Serial swaps in an antibody Fv against a bacterial suppressor of fused domain protein

The target is a suppressor of fused domain protein from Nocardia, and the binder is an antibody Fv made of a VH and a VL, each numbered sequentially along the chain shown.

Target sequence: MTTGVRSQNLTTDLPQEFVVSALPDQRDEAAYLLHVVADRVVVGGRGYEYGRGYINIEPLIPGSGIEFLLAWTHPYTEEGFDLYRDEHDEPALRYITLIPATRAEFEFARDRDDPLPLLELWESHETHLLDIYRSSAV

Starting binder: VH: EVKLVESGGGLVKPGGSLKLSCAASGFTFKFHSSSWVRQTPEKRLEWVATIYSRLNNLYSLDSVKGRFTFFRDNARNTLYLQMSSLRSEDTAMYFCSRRDYETYFVYWGQGTLVTVSS VL: DVLMTQTPLSLPVGLGDQASISCRSSQSLDHEFFSPKLEWYLQKPGQSPKLLIYKASNRASGVPDRFSGSGSGTDFTLKISRVEAEDLGVYYCFQSDVGLSTFGGGTKLEIK

Modelled complex:
Amino acid sequence: MTTGVRSQNLTTDLPQEFVVSALPDQRDEAAYLLHVVADRVVVGGRGYEYGRGYINIEPLIPGSGIEFLLAWTHPYTEEGFDLYRDEHDEPALRYITLIPATRAEFEFARDRDDPLPLLELWESHETHLLDIYRSSAV
Amino acid sequence: EVKLVESGGGLVKPGGSLKLSCAASGFTFKFHSSSWVRQTPEKRLEWVATIYSRLNNLYSLDSVKGRFTFFRDNARNTLYLQMSSLRSEDTAMYFCSRRDYETYFVYWGQGTLVTVSS
Amino acid sequence: DVLMTQTPLSLPVGLGDQASISCRSSQSLDHEFFSPKLEWYLQKPGQSPKLLIYKASNRASGVPDRFSGSGSGTDFTLKISRVEAEDLGVYYCFQSDVGLSTFGGGTKLEIK
């Protein structure tokens, strides 16, 4: 399940829409994660760039290990999903996918000063990124 | 030893097509992000596209979207750049490059020249 | 789109002089959790670009310590403490942190 919230008047060069995708029975969890970031963006007036995110001091969803949301392109969609163009073929809206991750995964990326090794780890382990209750890859 | 070899450049008329190749040895494209970068006759460098090894398939320069198709053949360990609807502003030396940890360009090929001219 | 503006466009120097090259981005490259993905490259005539500095301030393997990078936000600087003949060429900054990746316009380092 994929859901999104559009934000306006941001410091970035395009309006943004945040997206969370999860298993069909995890719809409420996905909506909550989306609103955590959307509320911060609305209050702060700052959008997210790819490679940024949100870290919490405890799990965002009770019973899960999810403490981090990585802002990135969508891991499972077609090329071009992340940028909507208007009727004049001009960039008009950027989709920012929030990928739920564990504290250990966040620290794995922080220790390497780069989120990309984490994305490589997820692919090599075939981590099921839609499952908010998944085990950590690290 | 990591090596990258570009090929397939040439002279083509506006509106024409070319297919560039980038063959790699010493590493596998499947596990590394790679990019196409071009250098214009004025010596300006332009990033054209990055083909991510992982969950993100591709980012590319807006002016080439719809005209350039990028793909990776893991079995041949080769990147391809299919160019169509070429314009004079696409004239450049085309390099492929691997990113170490996908954050910077350490390994470059020697480039292949594309000239788009009437 | 993020514009990367380099100054100066041409920098004549004497051998042994200090050189300083500026790169300014149209948007901040600051990052809450990770270093800015700001890189410096040197391209000598007839060669492919060569990485000098990554993440604003880290020297790549094999790069002499006379090269140093610094900066944050929108303002980044490459310094060469004592220019040698092998340092001549065109220097480019590059960002991959914000939107589409972009190079600066280049700075030609040449003997005066």

Every structure described here, and every verdict on binding, is computed; nothing has been measured.

The first trial makes one swap in the first VL loop, CDR-L1: VL Phe34→Arg. The starting design has no settled pose in the model, so what Phe34 touches cannot be stated. It seems that Arg34, when placed in the starting design, is unfavorable to predicted binding, and the starting design remains the running best. The pose stays unsettled with the arginine, so no contact explains the drop. A plausible reading is that this position prefers an aromatic, uncharged side chain.

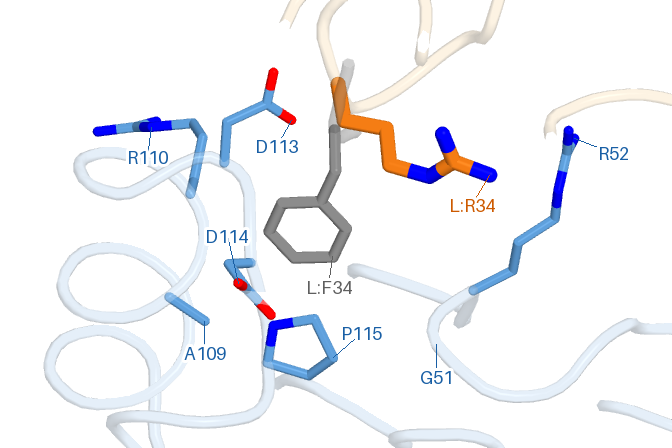
Close-up of VL Phe34→Arg, with the old side chain in gray, the new one in orange and the target's residues, among them Arg110, Asp113 and Pro115, in blue. In every panel, a dashed line is a polar contact in that particular model; a bond that most other predictions lack is treated as absent in the text.

The second trial pairs VH Leu58→Ser, in CDR-H2, with VL Lys37→Arg, in CDR-L1. Neither old residue has a contact that can be named, again for want of a settled pose. When you put this pair into the binder, predicted affinity for the target falls, and neither swap is kept. Lysine and arginine carry the same charge, while serine gives up leucine's greasy bulk, but the two changes arrive together and the model shows no contacts that would divide the blame.

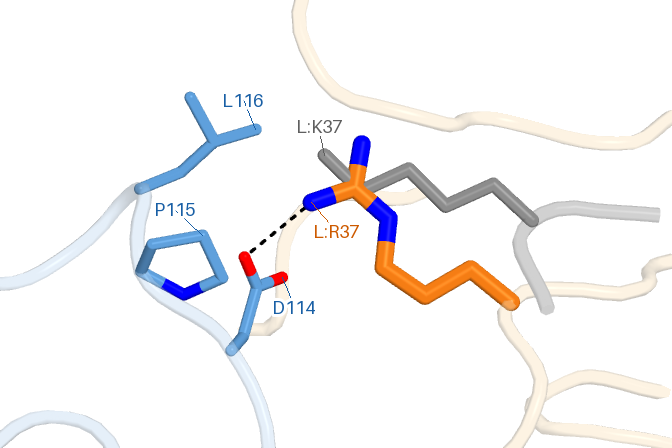
Close-up of VL Lys37→Arg, with target residues Asp114, Pro115 and Leu116.

The third trial turns to CDR-L3 with VL Val98→Ile, a swap that adds a single carbon. The contacts of Val98 are as unclear as the others. Following Val98→Ile, this binder is predicted to bind the target more tightly, and it becomes the running best. The pose is now settled, and Ile98 lies against target Tyr50, Trp72 and Leu116. The likely reason is that the slightly larger aliphatic side chain covers more of a greasy surface.

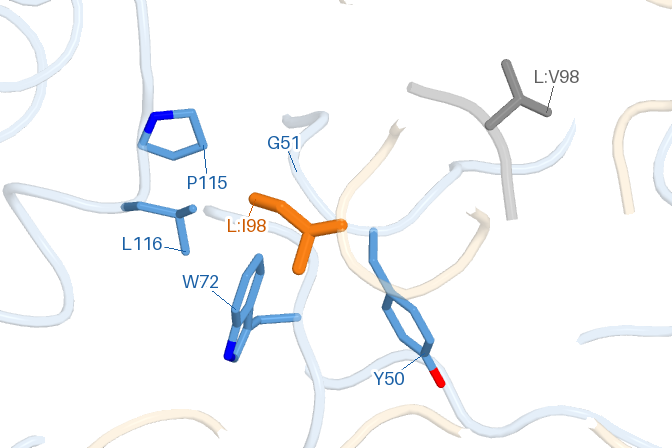
Close-up of VL Val98→Ile, with the old binder laid onto the new pose and target residues Tyr50, Trp72 and Leu116 among those drawn.

The fourth trial changes CDR-L2: VL Lys55→His. In the running best, Lys55 rests on target Asp113 and forms a salt bridge with it. VL Lys55→His, compared with the running best, is predicted to reduce affinity for the target, so Lys55 stays. The pose is no longer settled. Histidine is mostly uncharged at neutral pH, so it probably makes a poorer partner for an aspartate than lysine does.

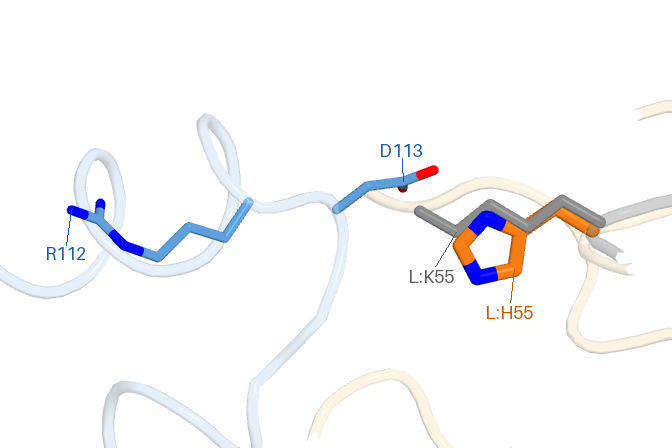
Close-up of VL Lys55→His, with target residues Arg112 and Asp113.

The fifth trial returns to CDR-H2 with VH Asn57→Lys. Asn57 packs against target Thr73. I'd call Asn57→Lys a predicted winner for binding the target, and it is carried forward. Lys57 itself only grazes Thr73, His74, Pro75 and Thr77, but the whole pose shifts. VH Leu55 now packs on Glu120, VH Asn56 hydrogen-bonds to Glu123, and the side chain of VH Tyr101 reaches the backbone of Arg112. VH Arg54 loses Glu123 and VH Tyr59 loses Tyr50, while VL Asp97 moves away from the like charge of Glu49. The gain therefore seems to come more from the rearrangement than from the lysine's own contacts.

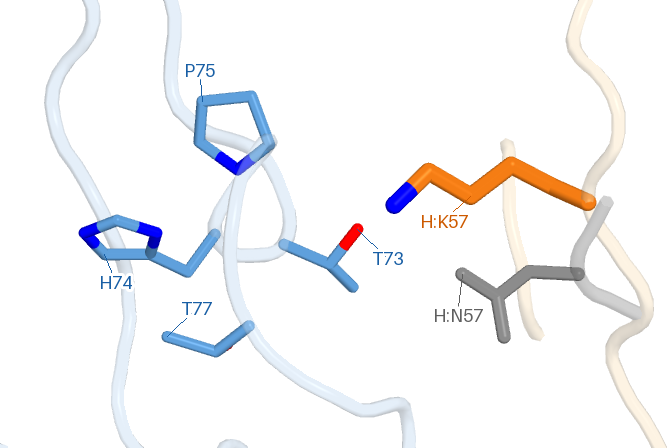
Close-up of VH Asn57→Lys, with the old binder laid onto the new pose and target residues Thr73, His74, Pro75 and Thr77.

The sixth trial moves one residue back along the same loop: VH Asn56→Arg. Asn56 holds its hydrogen bond to target Glu123. It seems that Arg56, when placed in the running best, is inconsequential for predicted binding, and the running best keeps Asn56. Arg56 forms a salt bridge with Glu123 in place of the hydrogen bond. One polar link replaces another, and the cost of stripping water from two charges may cancel what the stronger attraction offers.

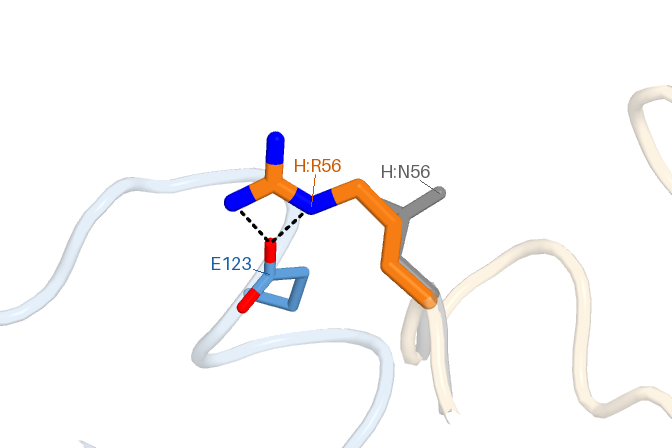
Close-up of VH Asn56→Arg, with target residue Glu123.

The seventh trial combines three swaps: VH His32→Tyr in CDR-H1, VH Tyr101→Thr in CDR-H3, and VL Ile98→Val in CDR-L3. His32 has no steady contact with the target, and Ile98 now only brushes Tyr50. Tyr101 does more, packing on Arg112, Asp114 and Pro117 and hydrogen-bonding through its side chain to the backbone of Arg112. When you put these three into the binder, predicted affinity for the target falls a long way, and all three are dropped. Thr101 merely grazes Asp114, while Tyr32 and Val98 hold nothing steady. The lost aromatic contact at position 101 is the most visible change, though the trial cannot isolate it.

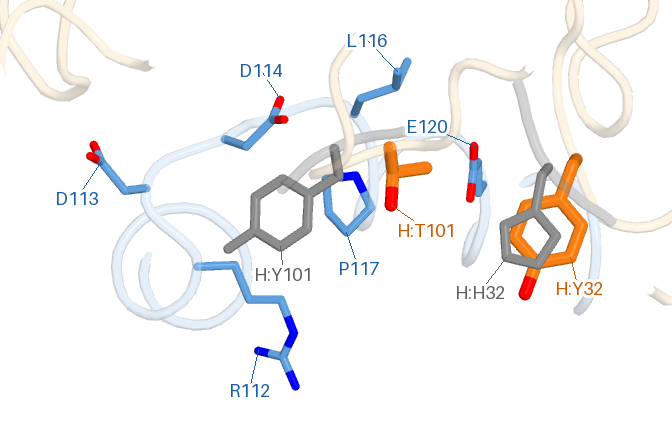
Close-up of VH Tyr101→Thr and VH His32→Tyr, with target residues Arg112, Asp114 and Pro117 among those drawn.

The eighth trial brings back VH Asn56→Arg and adds two VL swaps, His31→Asn in CDR-L1 and Leu100→Arg in CDR-L3. Asn56 hydrogen-bonds to target Glu123, His31 packs on Arg52, and Leu100 just touches Arg94. Following these three swaps, this binder is predicted to bind the target more tightly, and all three are carried forward. Arg56 again pairs with Glu123, the side chain of Asn31 hydrogen-bonds to the backbone of Gly51, and Arg100 forms salt bridges with Asp13 and Glu49, although it also sits near the like charge of Arg94. Since Arg56 alone made no difference on this same background, the gain probably needs one or both VL swaps, with the two acids near Arg100 a likely source.

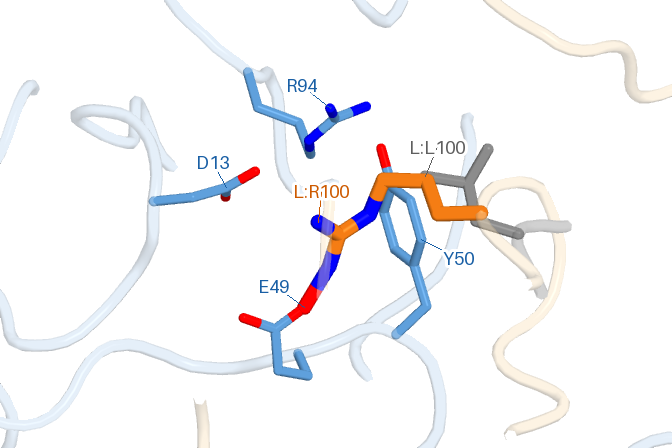
Close-up of VL Leu100→Arg, with target residues Asp13, Glu49, Tyr50 and Arg94.

The ninth trial tests CDR-H3 with VH Thr103→Tyr. Thr103 has no steady contact with the target. VH Thr103→Tyr, compared with the running best, is predicted to preserve affinity for the target, and Thr103 stays. Tyr103 does pack on Asp114, Leu116 and Pro117, but VH Tyr101 gives up its packing on Asp114. The new aromatic ring may partly replace a neighbor's contact instead of adding to it.

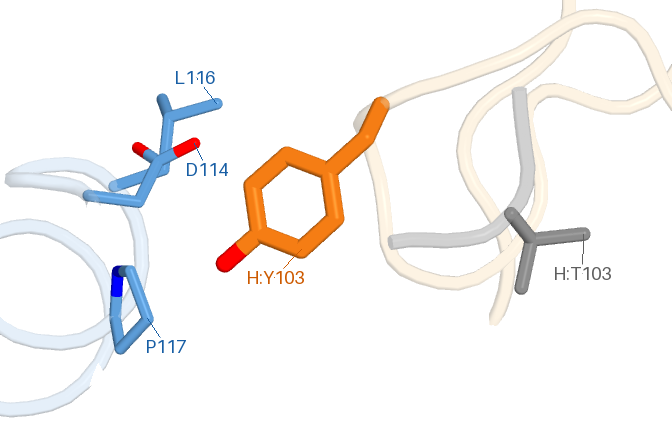
Close-up of VH Thr103→Tyr, with the old binder laid onto the new pose and target residues Asp114, Leu116 and Pro117.

The tenth trial places an acid in CDR-L1: VL Ser35→Asp. Ser35 hydrogen-bonds to target Asp113 through both its backbone and its side chain. I'd call Ser35→Asp a heavy predicted loser for binding the target, and Ser35 is kept. No settled pose remains. The new negative charge probably repels Asp113.

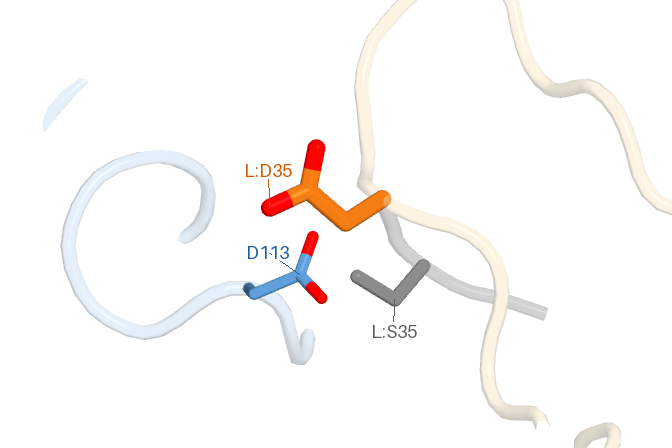
Close-up of VL Ser35→Asp, with target residue Asp113.

The eleventh trial puts a large aromatic residue at the same place, VL Ser35→Trp, where the same pair of hydrogen bonds to Asp113 is at stake. It seems that Trp35, when placed in the running best, is very unfavorable to predicted binding, and Ser35 stays again. The settled pose is lost here too. Tryptophan adds no negative charge, so its bulk is the likelier problem.

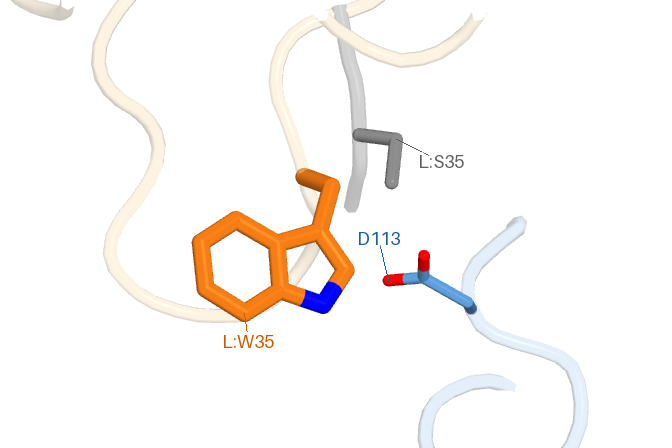
Close-up of VL Ser35→Trp, with target residue Asp113.

The twelfth trial joins VH Arg54→Lys, in CDR-H2, to VL Asp97→Asn, in CDR-L3. Arg54 packs on target Glu120, and Asp97 lies close to the like charge of Glu49. When you put both into the binder, predicted affinity for the target rises, and the pair is carried forward. Lys54 keeps the packing on Glu120. Asn97 hydrogen-bonds to Glu49, and the side chain of VL Gln27 now reaches Glu49 and the backbone of Asp13. Relief of the repulsion at Glu49 is the likelier cause, though the swaps were not separated.

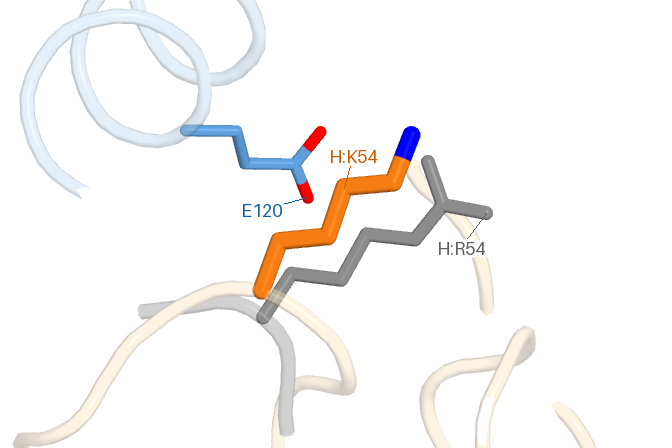
Close-up of VH Arg54→Lys, with target residue Glu120.

The thirteenth trial repeats VH Thr103→Tyr on this new background, where Thr103 still has no steady contact with the target. Following Thr103→Tyr, this binder is predicted to bind the target as tightly as the running best, which stays unchanged. Tyr103 finds no steady contact either, which fits the flat result.

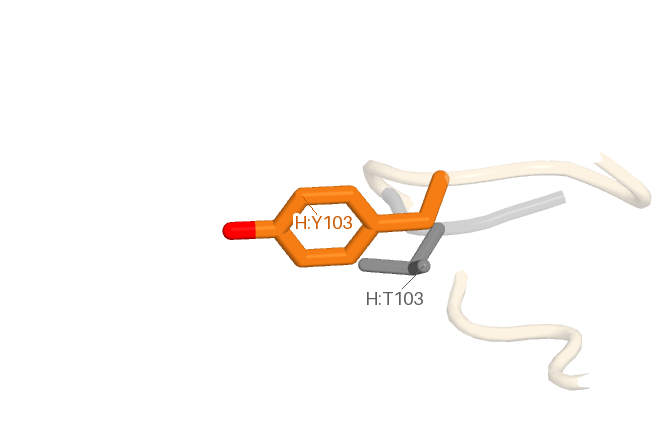
Close-up of VH Thr103→Tyr, with no target residue close enough to be drawn.

The fourteenth trial changes CDR-L3 with VL Gly99→Thr. Gly99 only grazes target Glu79. VL Gly99→Thr, compared with the running best, is predicted to preserve affinity for the target, and Gly99 stays. Thr99 packs on Tyr50, and VH Tyr101 regains its side-chain hydrogen bond to the backbone of Arg112. Against that, Tyr101 leaves Leu116, and VH Lys65 trades its packing on Glu79 for a place near the like charge of Arg85. These gains and losses may offset one another.

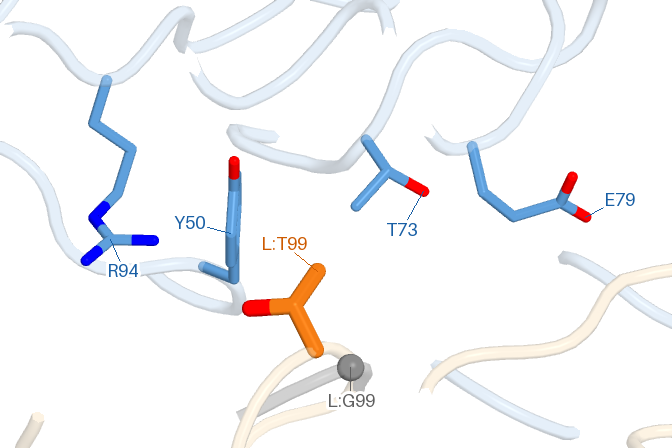
Close-up of VL Gly99→Thr, with target residues Tyr50, Thr73, Glu79 and Arg94.

The fifteenth trial combines VH Leu58→Ser, VH Thr103→Tyr and VL Gly99→Thr. Leu58 and Gly99 each graze target Glu79, and Thr103 touches nothing steadily. I'd call the trio neutral for binding the target, as far as the prediction goes, and none of it is adopted. Ser58 grazes Glu79 just as leucine did, Tyr103 still lacks a steady contact, and Thr99 again packs on Tyr50. With so little changed at positions 58 and 103, a flat result is unsurprising.

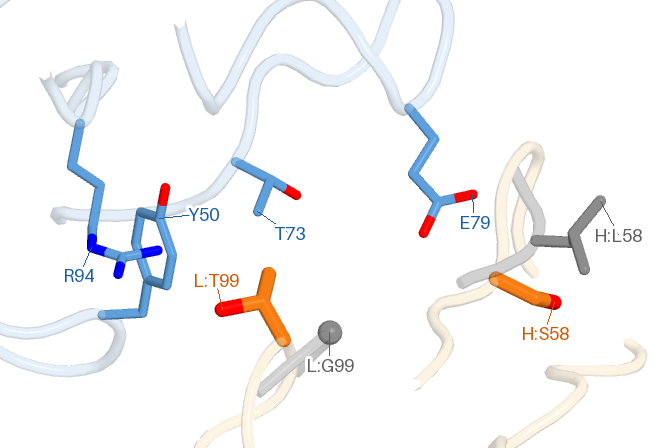
Close-up of VL Gly99→Thr and VH Leu58→Ser, with target residues Tyr50, Thr73, Glu79 and Arg94.

The overall best is therefore the design from the twelfth trial, predicted to bind far better than the starting one. It carries VH Arg54→Lys, Asn56→Arg and Asn57→Lys, with VL His31→Asn, Asp97→Asn, Val98→Ile and Leu100→Arg.

Best design: VH: EVKLVESGGGLVKPGGSLKLSCAASGFTFKFHSSSWVRQTPEKRLEWVATIYSKLRKLYSLDSVKGRFTFFRDNARNTLYLQMSSLRSEDTAMYFCSRRDYETYFVYWGQGTLVTVSS VL: DVLMTQTPLSLPVGLGDQASISCRSSQSLDNEFFSPKLEWYLQKPGQSPKLLIYKASNRASGVPDRFSGSGSGTDFTLKISRVEAEDLGVYYCFQSNIGRSTFGGGTKLEIK

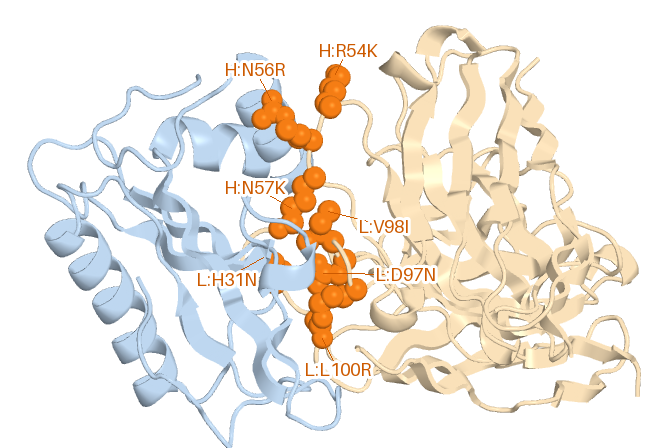
The whole complex, with the target in pale blue, the binder in pale orange and the side chains that differ from the start as orange spheres.

This target presents many acids around a greasy, partly aromatic surface, and the predictions favor a binder that answers both. Basic side chains suit the acids: in the best design VL Lys55 pairs with Asp113, VL Lys37 with Asp114, VL Arg100 with Asp13 and Glu49, VH Arg56 with Glu123, and VH Lys57 with Asp82. The evidence is firmest for Lys55, where histidine alone costs affinity, and for Lys57, which gains over asparagine. Arg56 is neutral by itself, and Arg100 was never tested apart from its companions. VL Ser35 should stay small and uncharged beside Asp113, since both aspartate and tryptophan do great harm there. VL position 98 favors isoleucine over valine, against Tyr50 and Trp72. VL Phe34 packs among Ala109, Arg110 and Pro115 and should remain aromatic rather than become arginine. VH Tyr101, which packs on Asp114, Leu116 and Pro117, also looks worth keeping, though its loss was tested only alongside other swaps. An acid facing Glu49 is best avoided, with asparagine at VL97 the probable improvement. VH103 and VL99 tolerate the changes tried, so they offer little leverage, and VH58 remains uncertain, because serine there appears once in a losing pair and once in a neutral trio.